Editing a minibinder against the redox protein YtxJ

The starting design was a minibinder of 64 residues, modelled with three helices and a loop against the bacillithiol system redox-active protein YtxJ from Balneolaceae. Every structure and outcome described here came from computational prediction and assessment of the interface, and none was measured.

Target sequence: MGFFEGVKGMFSQSGADKAEEWQILEGKDSVDKLLSRSESTPQLIYKHSDRCSVCIFAKSNLEQQAGDISEATDMNFVDVISSRDVSNYIADKLNVRHESPQAILLNEGEVVWHASHGSVKAEPLMEVLRKN

Starting design: SPYALSAAERKVMKDAMADAAVEVAKDDPEFTERSMRRIMRRVGREFAKRGLADVFYRFMKQLQ

A model of the two together, with the target as the first chain:
Amino acid sequence: MGFFEGVKGMFSQSGADKAEEWQILEGKDSVDKLLSRSESTPQLIYKHSDRCSVCIFAKSNLEQQAGDISEATDMNFVDVISSRDVSNYIADKLNVRHESPQAILLNEGEVVWHASHGSVKAEPLMEVLRKN
Amino acid sequence: SPYALSAAERKVMKDAMADAAVEVAKDDPEFTERSMRRIMRRVGREFAKRGLADVFYRFMKQLQ
Repeated sequence: MGFFEGVKGMFSQSGADKAEEWQILEGKDSVDKLLSRSESTPQLIYKHSDRCSVCIFAKSNLEQQAGDISEATDMNFVDVISSRDVSNYIADKLNVRHESPQAILLNEGEVVWHASHGSVKAEPLMEVLRKN
Repeated sequence: SPYALSAAERKVMKDAMADAAVEVAKDDPEFTERSMRRIMRRVGREFAKRGLADVFYRFMKQLQ
């Protein structure tokens, strides 16, 4: 096993591609449904690219707290490579510039927090969730 | 394993790698072997300055 694969393994769970808590967003209809759900249940949107080094670390950081996060909000995953249209649709509907990695939190139909790149971390997200 | 990192040590390592990744991404953002080696070189220098070379060494051994 080479160095590169060893690093990838350390940031993955037992070969699993994604934590079980993620709901995968595919198609614009899934975004519309998510927006409707946000009226009554908080919705976290996470935009990710496997081609982006910072994304690897951001995803791992969020997943280490996935149990706590998922108790406070639904967790929604967007693969920005295979679902570029979904990612762009989100940016248009929410008026939040597309970035990757990017996390956006909706509560009661409103964007209450978002972060991009190195700022995508579970700790500040949980702080916002506890206040709302 | 005698090379295993503690949960606290893994967290320190992962945080340092994430910080280094942000810096390397300014001109080398893709997840490649090259960018990861650059990231680990920065982490190694930072850990050496902080007296944590042992933690870095054990992490690198664990990758093999």

Much of the starting interface was hydrophobic. On binder helix 1, R10 and K14 lay against target M10, while M17, A18 and A21 gathered around target F57. Binder helices 2 and 3 covered the target's N-terminal helix, including F3, F4 and V7. In the loop between binder helices 1 and 2, P29 and F31 made backbone hydrogen bonds to target S53 and R51, respectively. Each step below was made on the working design, meaning the best design up to that point, and was compared with it.

Step 1 introduced A25Y/E33I, and predicted binding was greatly reduced. Binder A25, on helix 1, had grazed target S53 and V54, and binder E33, on helix 2, had rested against target F4. The variant could not be placed reliably on the target, so its new contacts were unknown. Tyrosine may have been too large for the alanine's place, and isoleucine is less at home in a helix than glutamate, but the two effects could not be separated.

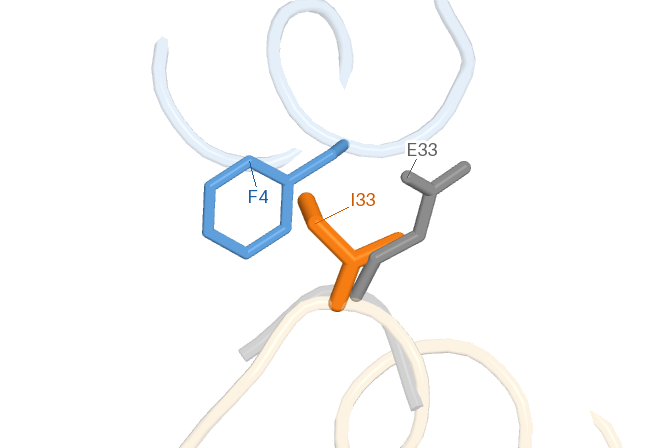
E33I near target F4, with the variant laid onto the earlier design's pose, the old side chain in gray, the new one in orange and the target in blue. In every panel, a dashed line is a polar contact in that particular model; the text counts only contacts that most of the models share.

Step 2, M17V, underperformed in silico. On binder helix 1, methionine had lain against target F11 and F57. Valine still touched both rings, but the neighbouring binder A18 lost its contact with target F57. A long, flexible methionine probably fitted these aromatic surfaces better than a short, branched side chain did.

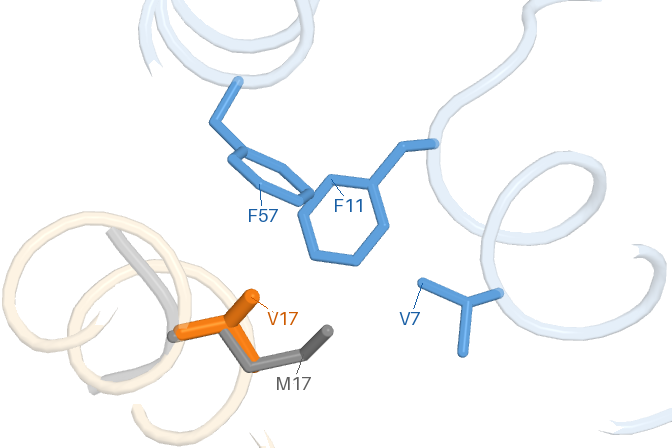
M17V with target V7, F11 and F57.

Step 3 combined K14V/F31H/E33V/M36V and sharply reduced predicted binding. Binder F31 had nestled among target F4, K8, R51, S53 and I56, and binder M36 had reached target F3, F4, V7 and F57, so each linked two stretches of the target. Binder K14 had touched target M10 and F11, and binder E33 target F4. No dependable binding arrangement emerged after the edits. A more polar ring at 31 and a shorter side chain at 36 plausibly loosened the hydrophobic centre, although no single edit could be blamed.

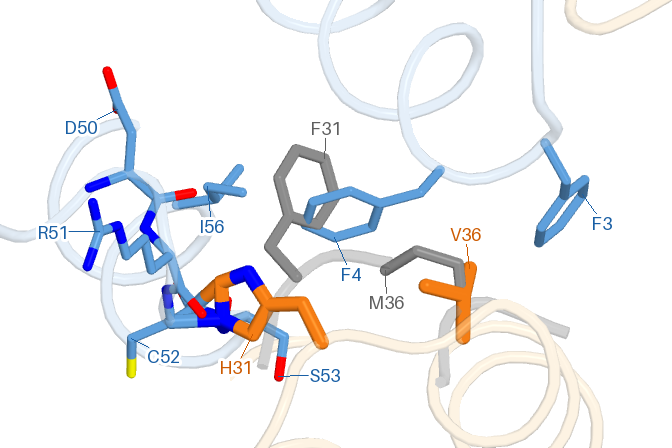
F31H and M36V among target F3, F4, R51, S53 and I56.

With E33P in step 4, predicted binding was reduced. Proline touched target F4 as glutamate had, so the contacts did not explain the loss. Proline lacks a backbone amide hydrogen and restricts the chain's geometry, which may have been unfavorable where the binder's loop entered helix 2.

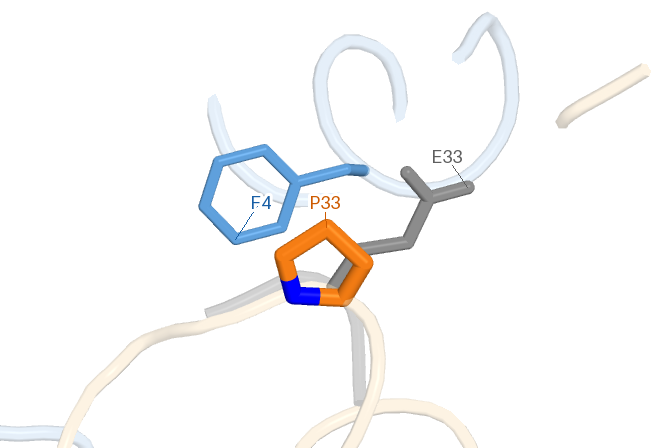
E33P beside target F4.

Step 5, E30D, left predicted binding essentially unchanged. At this binder loop position, both glutamate and aspartate only brushed target R51 and S53. Keeping the charge while removing one methylene group apparently mattered little at the interface's edge, and the working design kept E30.

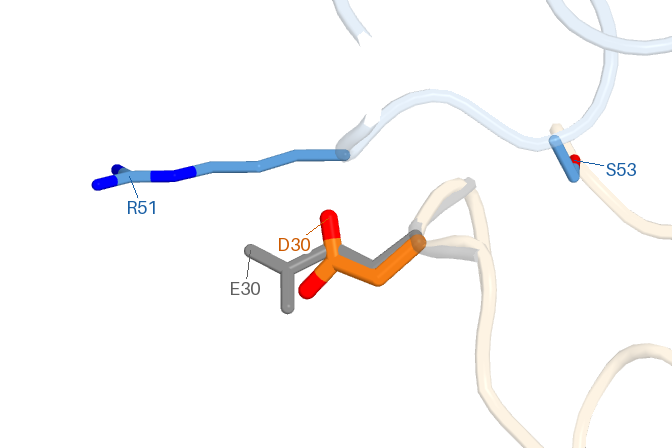
E30D near target R51 and S53.

In step 6, A25V underperformed by a wide margin in silico. Where the binder's alanine had lightly touched target S53 and V54, valine gave no trustworthy placement of the binder. This edit stood alone, and together with step 1 it suggested that position 25 had little room for anything larger than a methyl group. A residue that contributes little contact can still matter by being small.

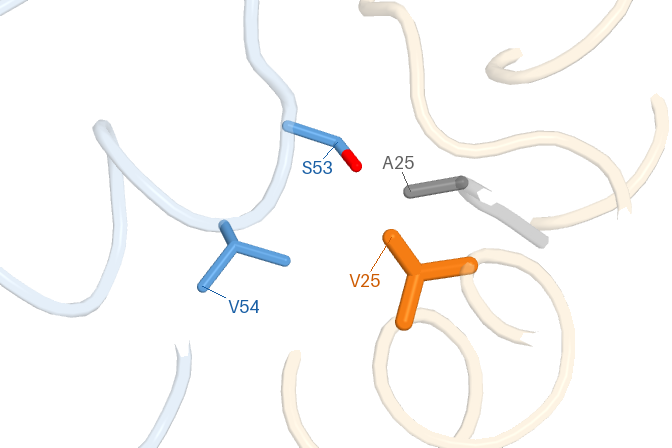
A25V next to target S53 and V54.

Step 7 made the edit K14I, and predicted binding improved. The lysine on binder helix 1 had lain against target M10 and F11, whereas isoleucine only skimmed target F57, S60 and Q64. Farther away, binder F31 gained contact with target V7 and stopped pressing on target S53. Such light contacts did not fully account for the gain, though removing a charge from beside a hydrophobic surface may have helped. The K14I variant became the working design.

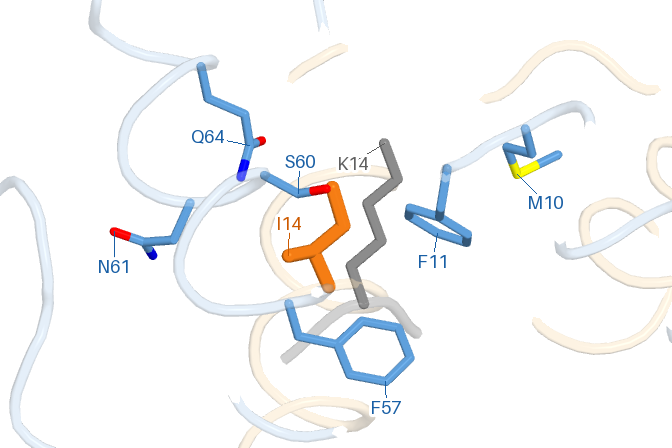
K14I with target M10, F11, F57, S60 and Q64.

Step 8 tried E33Y, which greatly reduced predicted binding. The binder's glutamate had rested on target F4, but with tyrosine the complex could not be modelled with confidence. Two aromatic rings can pack well together, yet only if space and orientation allow it. Glutamate may also have supported the binder's fold, since a negative charge is favorable at the start of a helix.

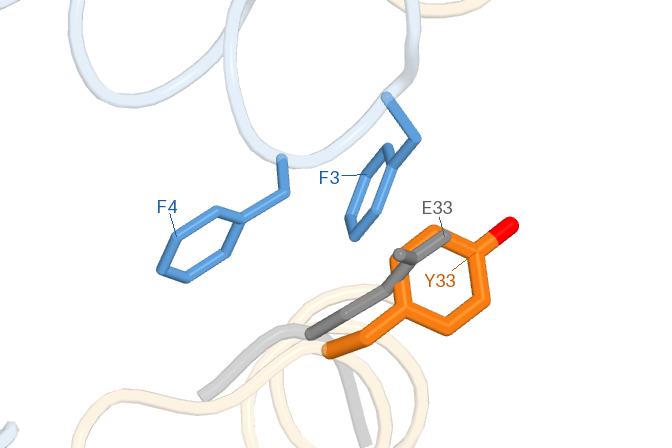
E33Y near target F3 and F4.

The pair M17W/I39V, in step 9, fell far short of the working design in silico. Binder M17 had contacted target F11 and F57, and I39, on binder helix 2, had been just within reach of target S53 and F57. The variant had no reliable position on the target. A bulky, rigid tryptophan may have crowded the space that methionine filled, although the shortening at 39 could also have contributed.

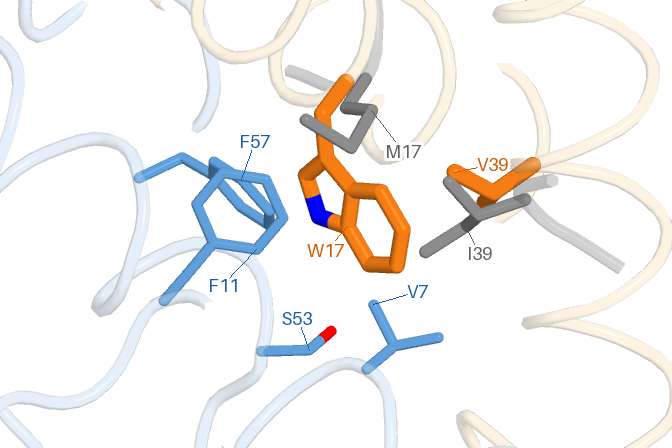
M17W and I39V with target V7, F11, S53 and F57.

Step 10 brought in I14Y/Q62N, and predicted binding was reduced. Tyrosine settled against target M10, in place of isoleucine's light contacts with target F57, S60 and Q64, and binder M17 lost target F11. Position 62, on binder helix 3, made no lasting target contact as either amide. The ring at 14 was therefore the likelier cause, perhaps by disturbing its neighbour, but it was not tested alone.

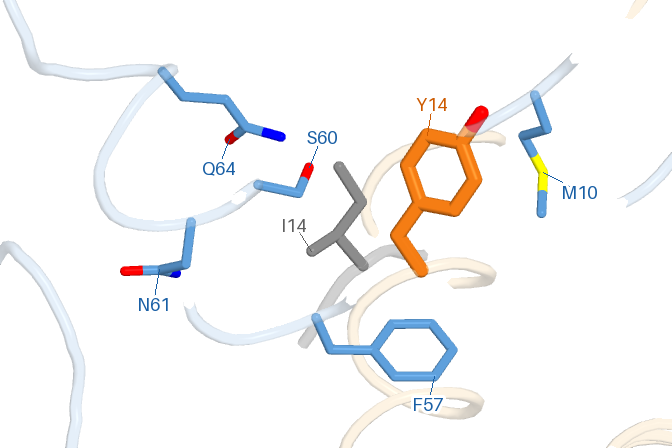
I14Y with target M10, F57, S60 and Q64.

In step 11, I14M/A18Q/T32K/M60L outperformed the working design in silico. On binder helix 1, A18 had touched only target F57. Glutamine lay along target F57, A58 and K121 and formed hydrogen bonds to target N61 and to the backbone of target H117 and V120. Its amide, which can both donate and accept hydrogen bonds, seemed well suited to this polar site.

Meanwhile binder M14 fitted against target F11, F57, S60 and N61. Binder K32 grazed target F4 as threonine had, and binder L60 gave up methionine's contact with target F3. Binder D15, V22 and I39 gained packing against target K121, H117 and F57, respectively. The hydrogen bonds offered an attractive explanation, but the gain belonged to the group, and all four edits were carried forward.

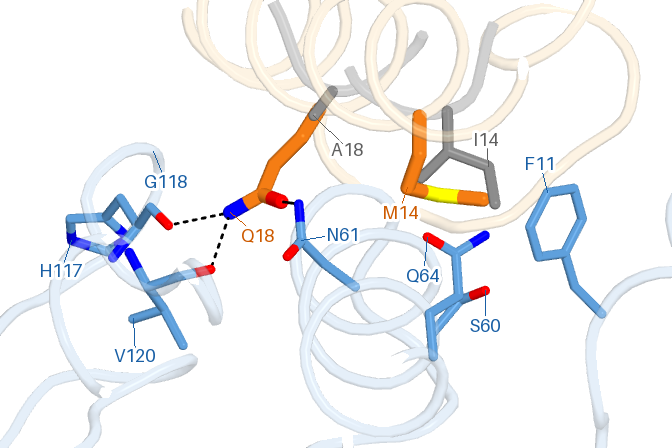
A18Q and I14M with target F11, S60, N61, H117 and V120.

Step 12, F31M/R37Y, reduced predicted binding. In the working design, the ring of binder F31 had contacted target F4, V7, K8, Q13 and I56. Methionine kept the backbone hydrogen bond to target R51 but leaned only on target S53 and I56. On binder helix 2, tyrosine scarcely reached target F3, where arginine had rested. Binder M36 also lost target F3 and S53, and binder D15 came near the like charge of target E123. The pair appeared to loosen the hold on the target's N-terminal helix.

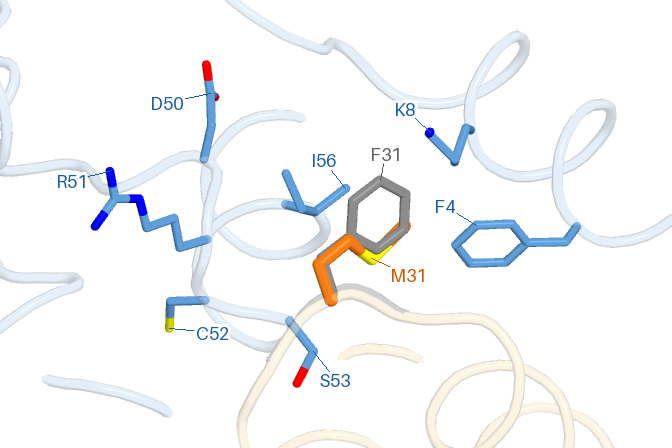
F31M among target F4, K8, R51, S53 and I56.

After R10L/E30W in step 13, predicted binding was about the same. Leucine on binder helix 1 turned a glancing contact with target Q64 into a closer one, and tryptophan in the loop did likewise with target R51, while binder M14 lost target N61. Added contact at the rim thus brought no net benefit, and neither edit was kept.

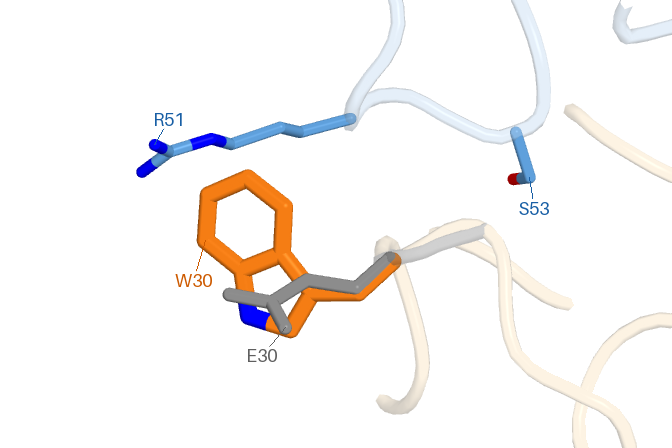
E30W near target R51 and S53.

Step 14 was Q18V, which underperformed in silico. Valine touched target F57, G118 and K121, but it could not make glutamine's hydrogen bonds to target N61, H117 and V120. Along the same helix, binder M14, D15 and M17 lost their contacts with target S60, K121 and F11, respectively. This single edit supported the inference that glutamine's reach and polar tip helped to seat binder helix 1.

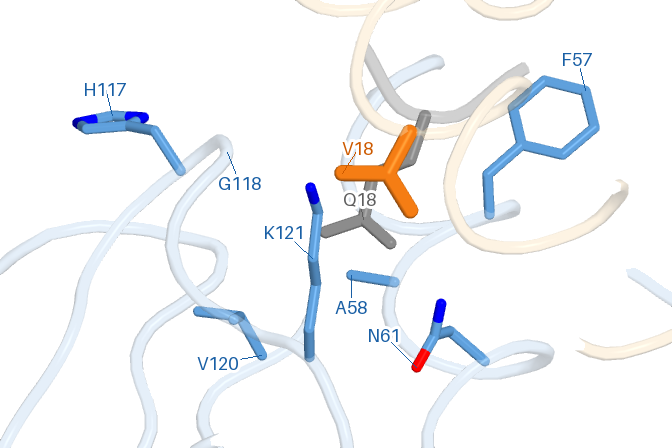
Q18V with target F57, N61, H117, G118, V120 and K121.

Step 15 paired E33D/R37Y, and predicted binding was strongly reduced. Aspartate still touched target F4, but tyrosine lost arginine's contact with target F3 and found no steady replacement. In the loop, binder P29 lost its hydrogen bonds to target S53, and binder F31 traded target V7 for S53. The edits on helix 2 seemed to have shifted the adjoining loop. Both variants containing R37Y had underperformed, although each also carried another edit.

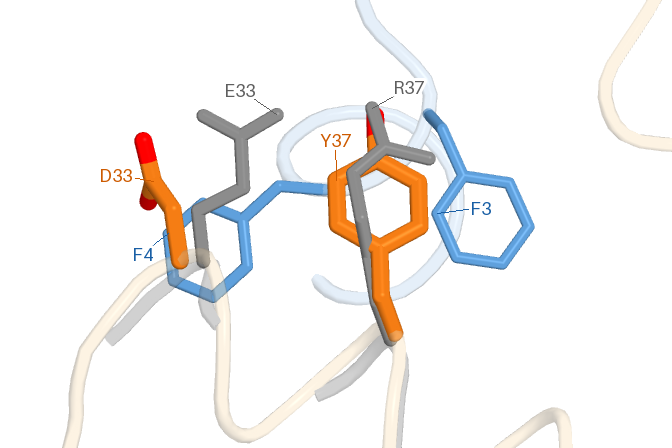
E33D and R37Y beside target F3 and F4.

Step 16 applied M14I/K32T and improved predicted binding. Methionine at binder position 14 had contacted target F11, F57, S60 and N61, whereas isoleucine sat against target S60, N61 and Q64. Binder K11 gained a hydrogen bond involving the backbone with target Q64, and binder D15 no longer leaned on target K121. Binder position 32 only brushed target F4 with either residue. Isoleucine may have fitted this target helix more snugly, though restoring threonine could also have steadied the start of binder helix 2. Both edits were kept.

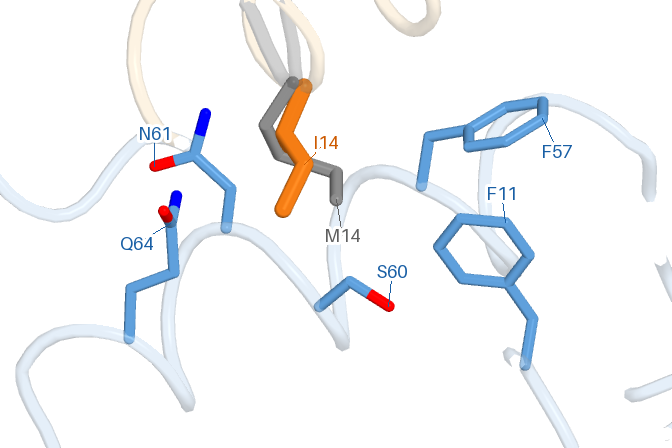
M14I with target F11, F57, S60, N61 and Q64.

The design from step 16 was the best overall and far outperformed the starting design in silico. It differed from the start only by K14I/A18Q/M60L. Its interface was predicted with confidence and included salt bridges from binder K11 to target E123 and from binder D19 to target K121.

Final design: SPYALSAAERKVMIDAMQDAAVEVAKDDPEFTERSMRRIMRRVGREFAKRGLADVFYRFLKQLQ

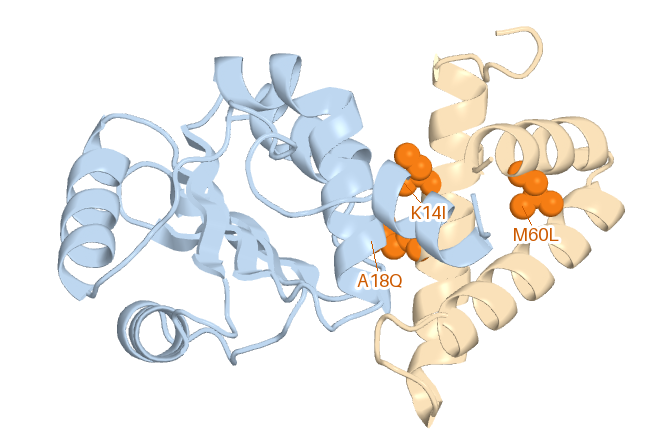
The whole final complex, with the target in pale blue, the binder in pale orange and the side chains of K14I/A18Q/M60L as orange spheres.

Against this target, the predictions favored a hydrophobic centre with hydrogen bonds on either side. In the centre, they favored flexible methionine at binder position 17 against target F11 and F57, while binder F31 and M36, changed only alongside other edits, linked the target's N-terminal helix to its I56 and F57. Binder R37, M40, F59 and L63 completed the cover of that helix. On one side, the binder loop bonded through its backbone to target R51 and S53. On the other, the preferred residues were a compact hydrophobic isoleucine at binder position 14 and a glutamine at 18, able to reach target N61 and the backbone of target H117 and V120. The separate value of binder L60 remained unknown.

The predictions also favored keeping a small alanine at binder position 25 and glutamate at 33, where every variant carrying a replacement underperformed, while position 30 tolerated change without gain. They disfavored valine at binder positions 17, 18 and 25 and, on the weaker evidence of combined edits, replacing the phenyl ring at 31 or adding large aromatic side chains at 14, 17, 25 or 37.